Side-chain edits in a minibinder against a SnoaL-like protein

The target is a SnoaL-like protein from Micrococcales. Its site spans strands, loops and part of a helix, combining an aromatic patch with many acidic side chains.

Target sequence: MTTSNLVPASAKPSAATASATATAGEILVRFANSIDTQDWEALGALLEPEFEATYVHTGETFDRDGFVALNRDYPGSWRFEHQQVVDGGDVGALRARVSDATGESDEVHHVATFARVRGGLVTELTEVWAEVSTPDPSRR

Starting binder, 90 residues: MLAEKIRKMIEIIDKEIEELEKLLQFYPPPYTSEEALRKALGGEEDDEESKEYYRQLWIEMGEVRKEIQREISRLRRKKAALEEILKALQ

Predicted complex (target, then binder):
């Protein structure tokens, strides 16, 4: 019986390999976790080769490798903690809290990230960043 | 008086924090890029030496920004401790 060794390997690629049916909400959770754990290979694997990111606050765009490098190379050790995910199927939104992982700084940012997904990969992504600051007393 | 001295120390800390916060606006936060920094400084685009220069500058200025943020955090902790002492004196 020559077929007894044909039990297929059930090993799947890592959890970062999304199925073609994954929703934008599911992918955005993996996106946030990839950044929080500094798994830049996993982050890149969620993005289409022709991926484009837009930073609304600067008007800049980035391709896949540029976006991954931006997140990888900025100085410091950071937590990236998703706070809210809105899942619209092929589009979705994430808000994340970004903070100093060392605890030496009280610096906090929030980012709103909007993504379009196709075939289990992010095709485009738009981000708006805001720094958490002390309110200006004069604004009342 | 001790309470008046503490209030003056808090006032000095607040002014120092204000100056450091003004300084922060000249240093790139994590939501900027080396290209955004180059444009803000009026630098020329398009050769590899220039790109490498601004990448290194972005990293170095990001490090300085982290130092400023650490100092602001330290000052805020010092202020909070002084506020606790002031409270205990009342």
């Amino acid at each position: 019986m020559t077929t007894s060794n044909l039990v297929p390997a059930s090993a799947k690629p890592s959890a970062a390999t999304a199925s073609a049916t994954a929703t934008a909400g599911e992918i955005l959770v993996r996106f946030a976790n990839s950044i929080d754990t500094q798994d830049w290979e996993a982050l890149g694997a969620l993005l289409e080769p022709e991926f484009e990111a837009t930073y609304v606050h600067t008007g800049e765009t980035f391709d896949r490798d540029g976006f991954v490098a931006l997140n990888r190379d900025y100085p410091g050790s950071w937590r990236f903690e998703h706070q809210q995910v809105v899942d619209g199927g092929d589009v979705g939104a994430l808000r994340a809290r970004v903070s100093d992982a060392t605890g030496e700084s009280d610096e906090v940012h929030h980012v709103a990230t909007f993504a379009r997904v196709r075939g289990g990969l992010v095709t485009e992504l738009t981000e708006v960043w805001a720094e958490v600051s002390t309110p200006d007393p004069s604004r009342r | 008086m001790l309470a008046e001295k503490i209030r003056k120390m808090i006032e000095i800390i607040d002014k120092e924090i204000e100056e450091l916060e003004k300084l922060l606006q000249f240093y790139p936060p994590p939501y900027t890029s080396e290209e955004a920094l180059r444009k803000a400084l009026g630098g020329e685009e398009d050769d590899e030496e220039s790109k490498e220069y601004y990448r290194q500058l972005w990293i170095e200025m990001g490090e300085v920004r982290k130092e400023i943020q650490r100092e602001i955090s330290r000052l805020r902790r010092k202020k909070a401790a002084l506020e606790e002492i002031l409270k205990a004196l009342q």

A binder loop around P30 lies against target Y74, W78, H109 and W129. The binder's third helix runs past target D73 and P75 toward the acidic E104, D106, E107 and E131. All structures, and all gains or losses in binding, are computed rather than measured. Each design edits the running best, initially the starting binder.

1. P30->I, G62->I and Q69->N make the modelled interaction weaker. Binder I30 keeps proline's aromatic partners and I62 rests on target Y74 and P75, but the shorter N69 loses the hydrogen bond to target E131. Binder P28's backbone hydrogen bond and K66's salt bridges also disappear, perhaps outweighing the added packing.

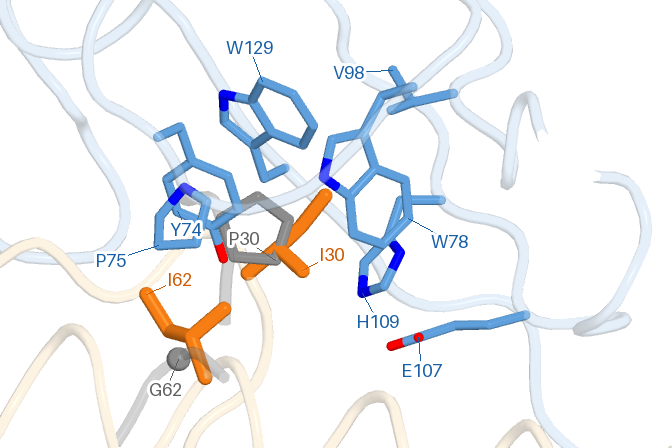
P30->I and G62->I near target Y74, P75, W78 and H109, with old side chains gray, new ones orange and target residues blue. Dashes in these pictures mark polar contacts in a single prediction; a bond that most other predictions lack is treated as absent in the text.

2. With Q69->P and R77->N, the design is far inferior by the score and cannot be placed reliably. Proline cannot supply Q69's hydrogen bond to target E131 and probably distorts the third helix. Binder R77 has only marginal contacts to lose.

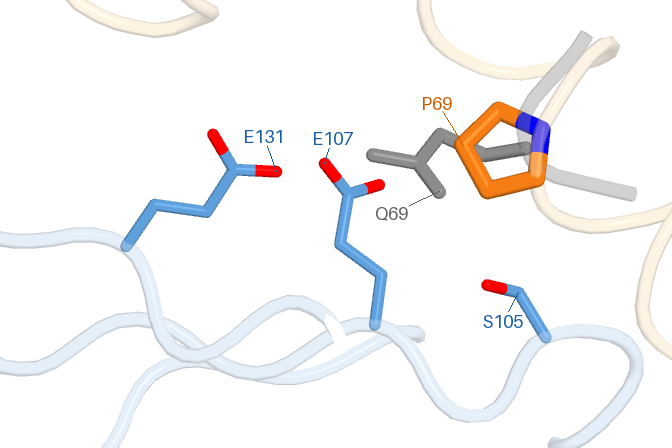
Q69->P beside target S105, E107 and E131.

3. T32->E, G62->D and S73->D are predicted to be strongly deleterious. No dependable complex emerges. Binder S73 normally hydrogen-bonds to the backbone of target D106, so aspartate there, with two more new carboxylates, plausibly repels this acidic site.

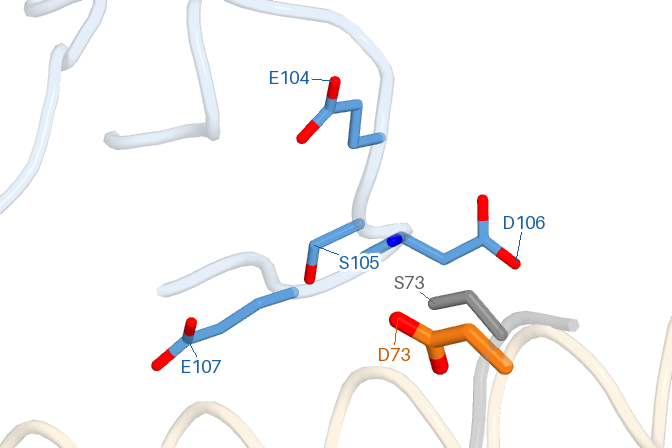
S73->D, laid onto the earlier pose, near target E104, D106 and E107.

4. After I59->Y and K66->H, the modelled interaction gets much weaker. The binder's placement becomes uncertain. Histidine, shorter and mostly uncharged, may fail to replace K66's salt bridges to target D100 and E107, while tyrosine adds bulk near target P75.

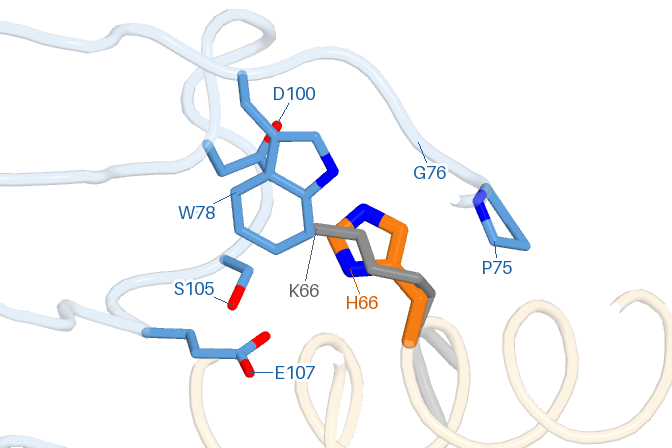
K66->H near target W78, D100 and E107.

5. Y31->G makes the modelled interaction much stronger and becomes the running best. This loop position gives up packing against target H57, H109 and W129 but keeps its backbone hydrogen bond to H57. Binder P30 now reaches target W129, R55 bonds to the backbone of target A69, and K66 meets target G76 while losing its bridge to E107. Removing the ring may let the loop settle more comfortably.

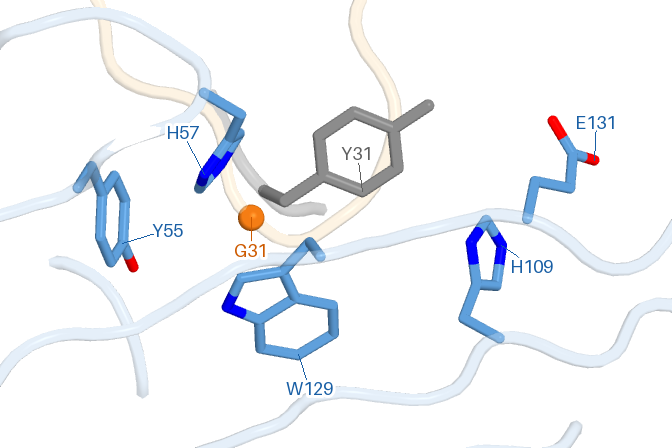
Y31->G beside target H57, H109 and W129.

6. R55->Y, Q69->H and S73->G are inferior by the score. Binder H69 preserves glutamine's contacts, but Y55 replaces a salt bridge to target D73 with a hydrogen bond, and G73 loses serine's hydrogen bonds to target D106. These two losses along the third helix are the likelier causes.

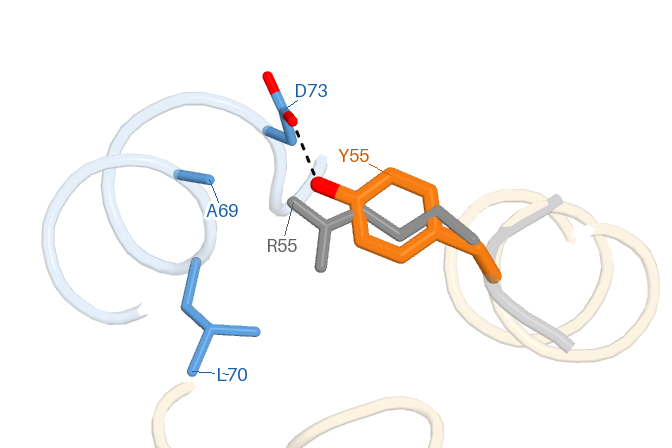
R55->Y near target A69, L70 and D73.

7. S33->I is predicted to be highly deleterious. The loop serine hydrogen-bonds to target E60 and lies against F62; with isoleucine, the complex has no reliable arrangement. This single edit suggests that the position needs a hydroxyl, a small side chain, or both.

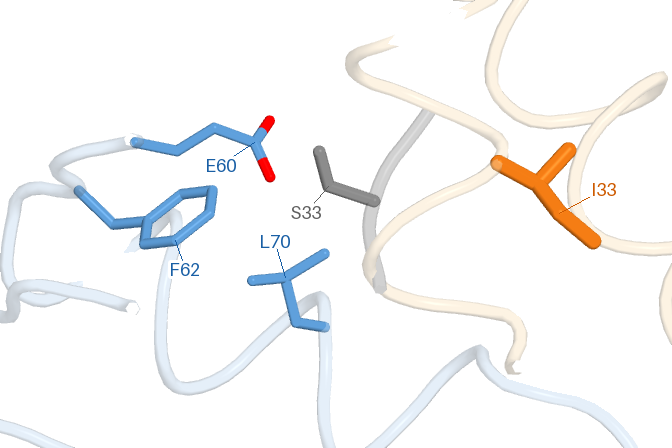
S33->I, overlaid on the earlier pose, near target E60 and F62.

8. With R55->L, the modelled interaction gets weaker. Arginine pairs with target D73 and bonds to the backbone of target A69, whereas leucine makes no lasting contact. The charge seems worthwhile despite the nearby positive R72 of the target.

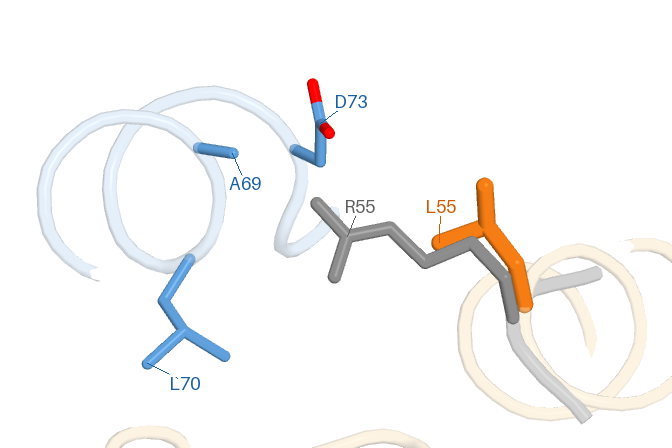
R55->L beside target A69 and D73.

9. I59->Y and R76->D give a design far inferior by the score. Binder Y59 leans on target P75, D76 makes no persistent contact, and R55 loses its bond to target A69. These modest changes hardly explain so large a drop, though charge reversal near an acidic surface may contribute.

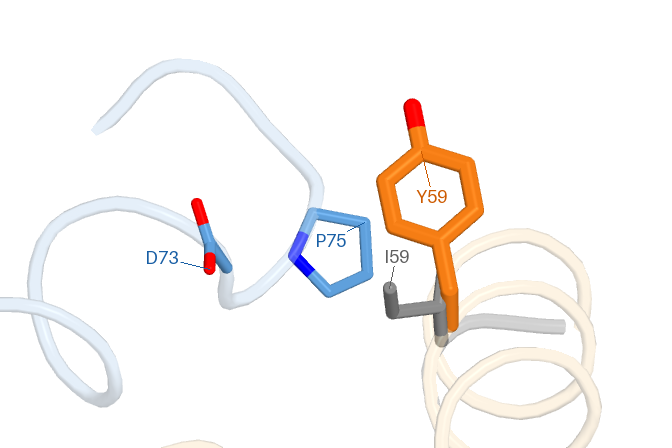
I59->Y near target D73 and P75.

10. G31->Y, K39->A and Q69->K weaken the modelled interaction greatly, leaving no trustworthy placement. Restored tyrosine is the natural suspect, since it undoes design 5. Binder K39 has no stable contact to lose, and the effect of K69 cannot be separated here.

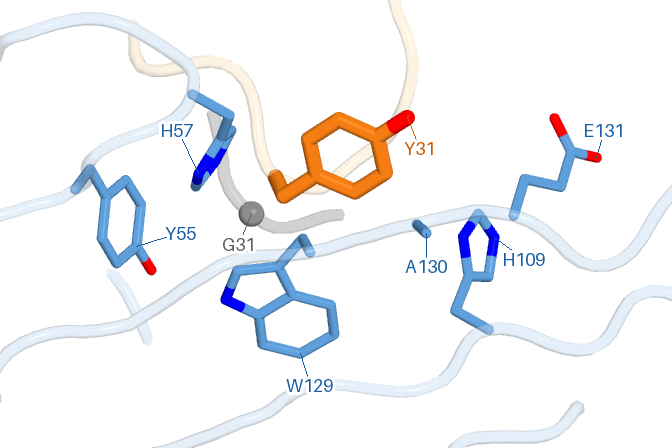
G31->Y near target H57, H109 and W129.

11. E34->A and G62->A are superior by the score, and both are carried forward. Binder A62 nestles against target Y74 and P75, which glycine only grazes, and binder I59 also settles onto P75. A34 makes no lasting contact, and R55 retains only its salt bridge. A methyl group may fill a gap and steady the helix, though removing E34's negative charge could also help.

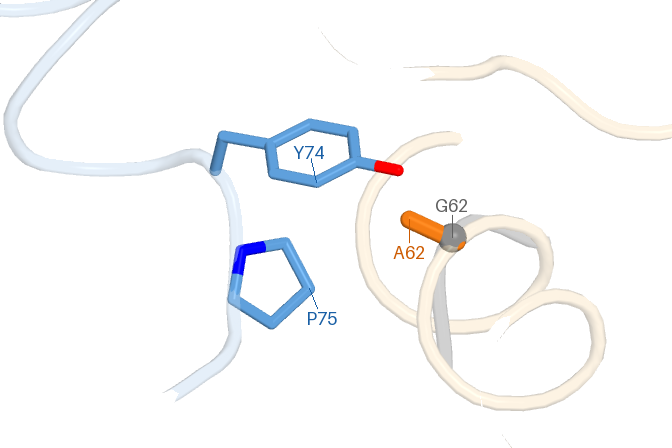
G62->A beside target Y74 and P75.

12. For P30->L, W58->L and A62->R, the prediction is strongly deleterious. Binder L30 keeps the aromatic contacts and R62 pairs with target E107, but L58 abandons tryptophan's packing on target L70, D73 and Y74. Binder R55 loses its salt bridge and the loop's hydrogen bonds rearrange, suggesting a shifted interface that the new contacts cannot redeem.

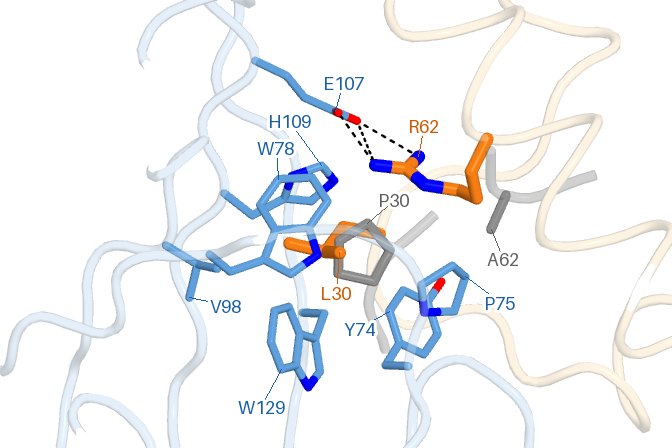
P30->L and A62->R near target Y74, W78, E107 and H109.

13. L24->A, T32->I and Q69->K are predicted to be roughly neutral, so the running best stands. Binder position 24 lies off the interface and 32 only skims it. K69 trades a hydrogen bond to target E131 for a salt bridge, without evident net gain in this combination.

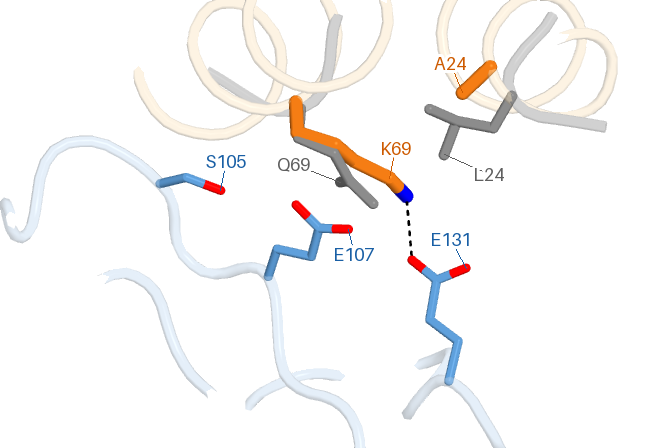
Q69->K and L24->A, shown with target S105, E107 and E131.

14. Under S33->K, E63->P and K66->G, the modelled interaction gets far weaker. No convincing complex forms, and any of the edits could be responsible. Lysine replaces the serine bonded to target E60, proline likely disturbs the helix beside target P75, and glycine removes the side chain resting on target W78.

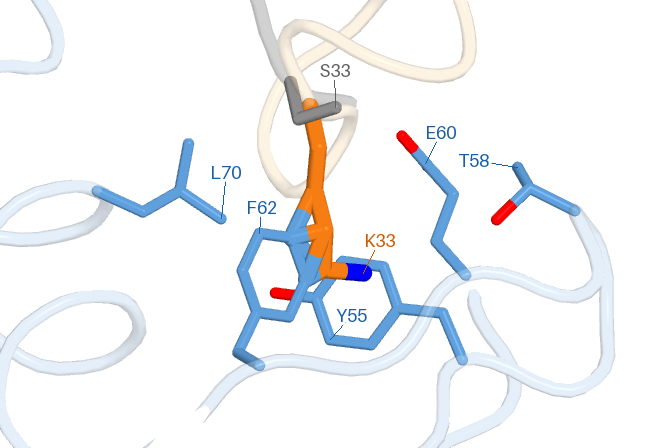
S33->K near target E60 and F62.

15. R55->A with R65->Q is far inferior by the score. The edits remove the charges that pair with target D73 and with target E107 and E131, respectively, and the binding geometry becomes uncertain. Replacing R55 alone costs less in design 8, which hints that R65 matters, although that design uses leucine.

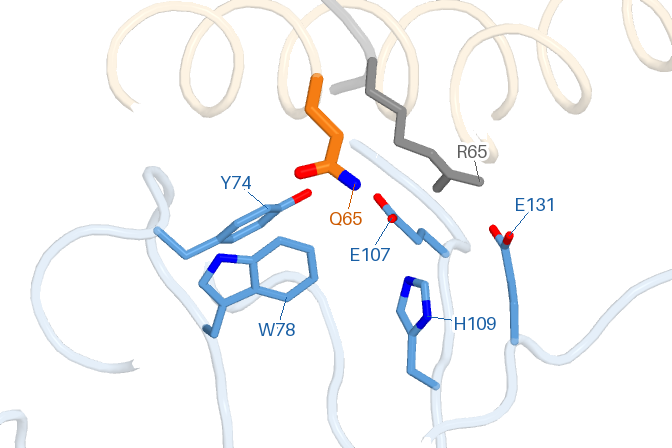
R65->Q, placed on the earlier pose, near target E107 and E131.

16. E35->K, K66->L and S73->E are predicted to be deleterious. Binder K35 stays peripheral and L66 still touches target W78. E73, however, loses serine's hydrogen bonds and puts a negative charge beside target D106, a plausible penalty. Binder Q69 also loses its bond to target E131.

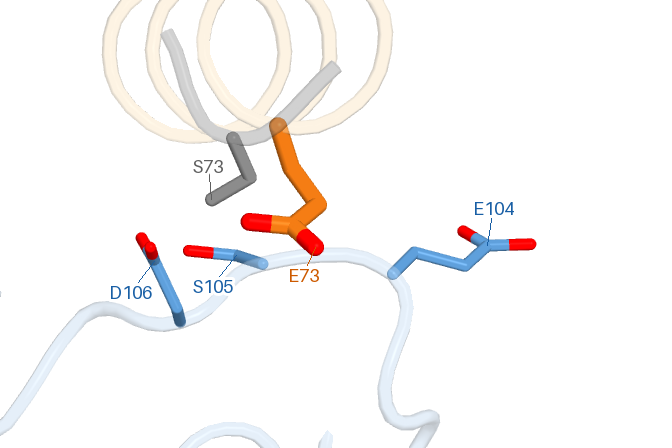
S73->E beside target E104, S105 and D106.

17. A34->P, K66->Q and Q69->R make the modelled interaction stronger, and all are kept. Binder R69 forms salt bridges with target D106 and E131, and binder R76 gains one with D106. Q66 hydrogen-bonds to the backbone of target P75 while staying against W78; P34 merely brushes target L70. Better charge pairing is a likely reason, but no edit is tested alone.

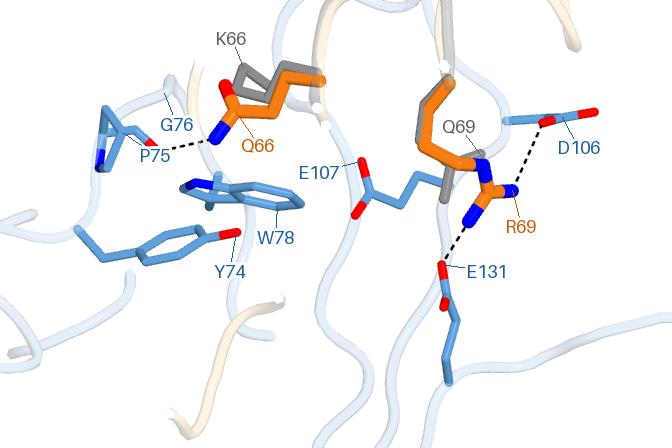
K66->Q and Q69->R near target P75, W78, D106 and E131.

Design 17 is the overall best, far superior to the start by the score, with a confidently predicted interface. It carries Y31->G, E34->P, G62->A, K66->Q and Q69->R.

Final sequence: MLAEKIRKMIEIIDKEIEELEKLLQFYPPPGTSPEALRKALGGEEDDEESKEYYRQLWIEMAEVRQEIRREISRLRRKKAALEEILKALQ

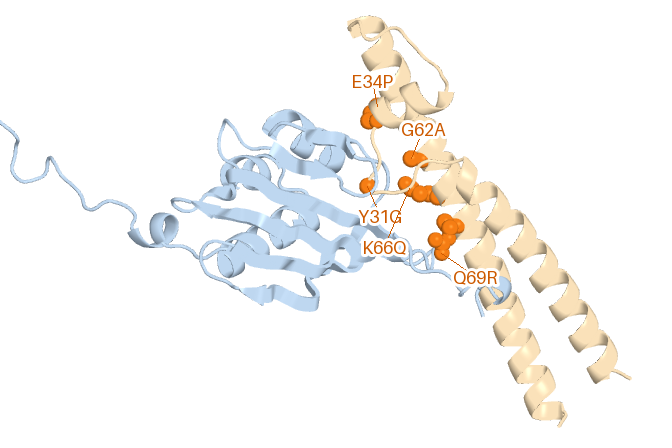
The final complex, with the target pale blue, the binder pale orange and side chains that differ from the start as orange spheres.

For this target, the predictions favor a compact binder loop: P30 on the aromatic patch, glycine at 31, and a small hydrogen-bonding serine at 33 facing target E60. Along the third helix, they favor a large aromatic at 58 and modest nonpolar side chains at 59 and 62, around target Y74 and P75, with glutamine at 66 reaching the target backbone.

The acidic residues are best matched, in these models, by binder arginines at 55, 65, 69, 70 and 76, with S73 hydrogen-bonding to target D106. The predictions argue against new negative charges facing the site, prolines within the third helix, and bulky side chains at 31, 33 or 62. Only the preferences at 31, 33 and 55 rest on single edits; the others are inferred from combined edits and modelled contacts.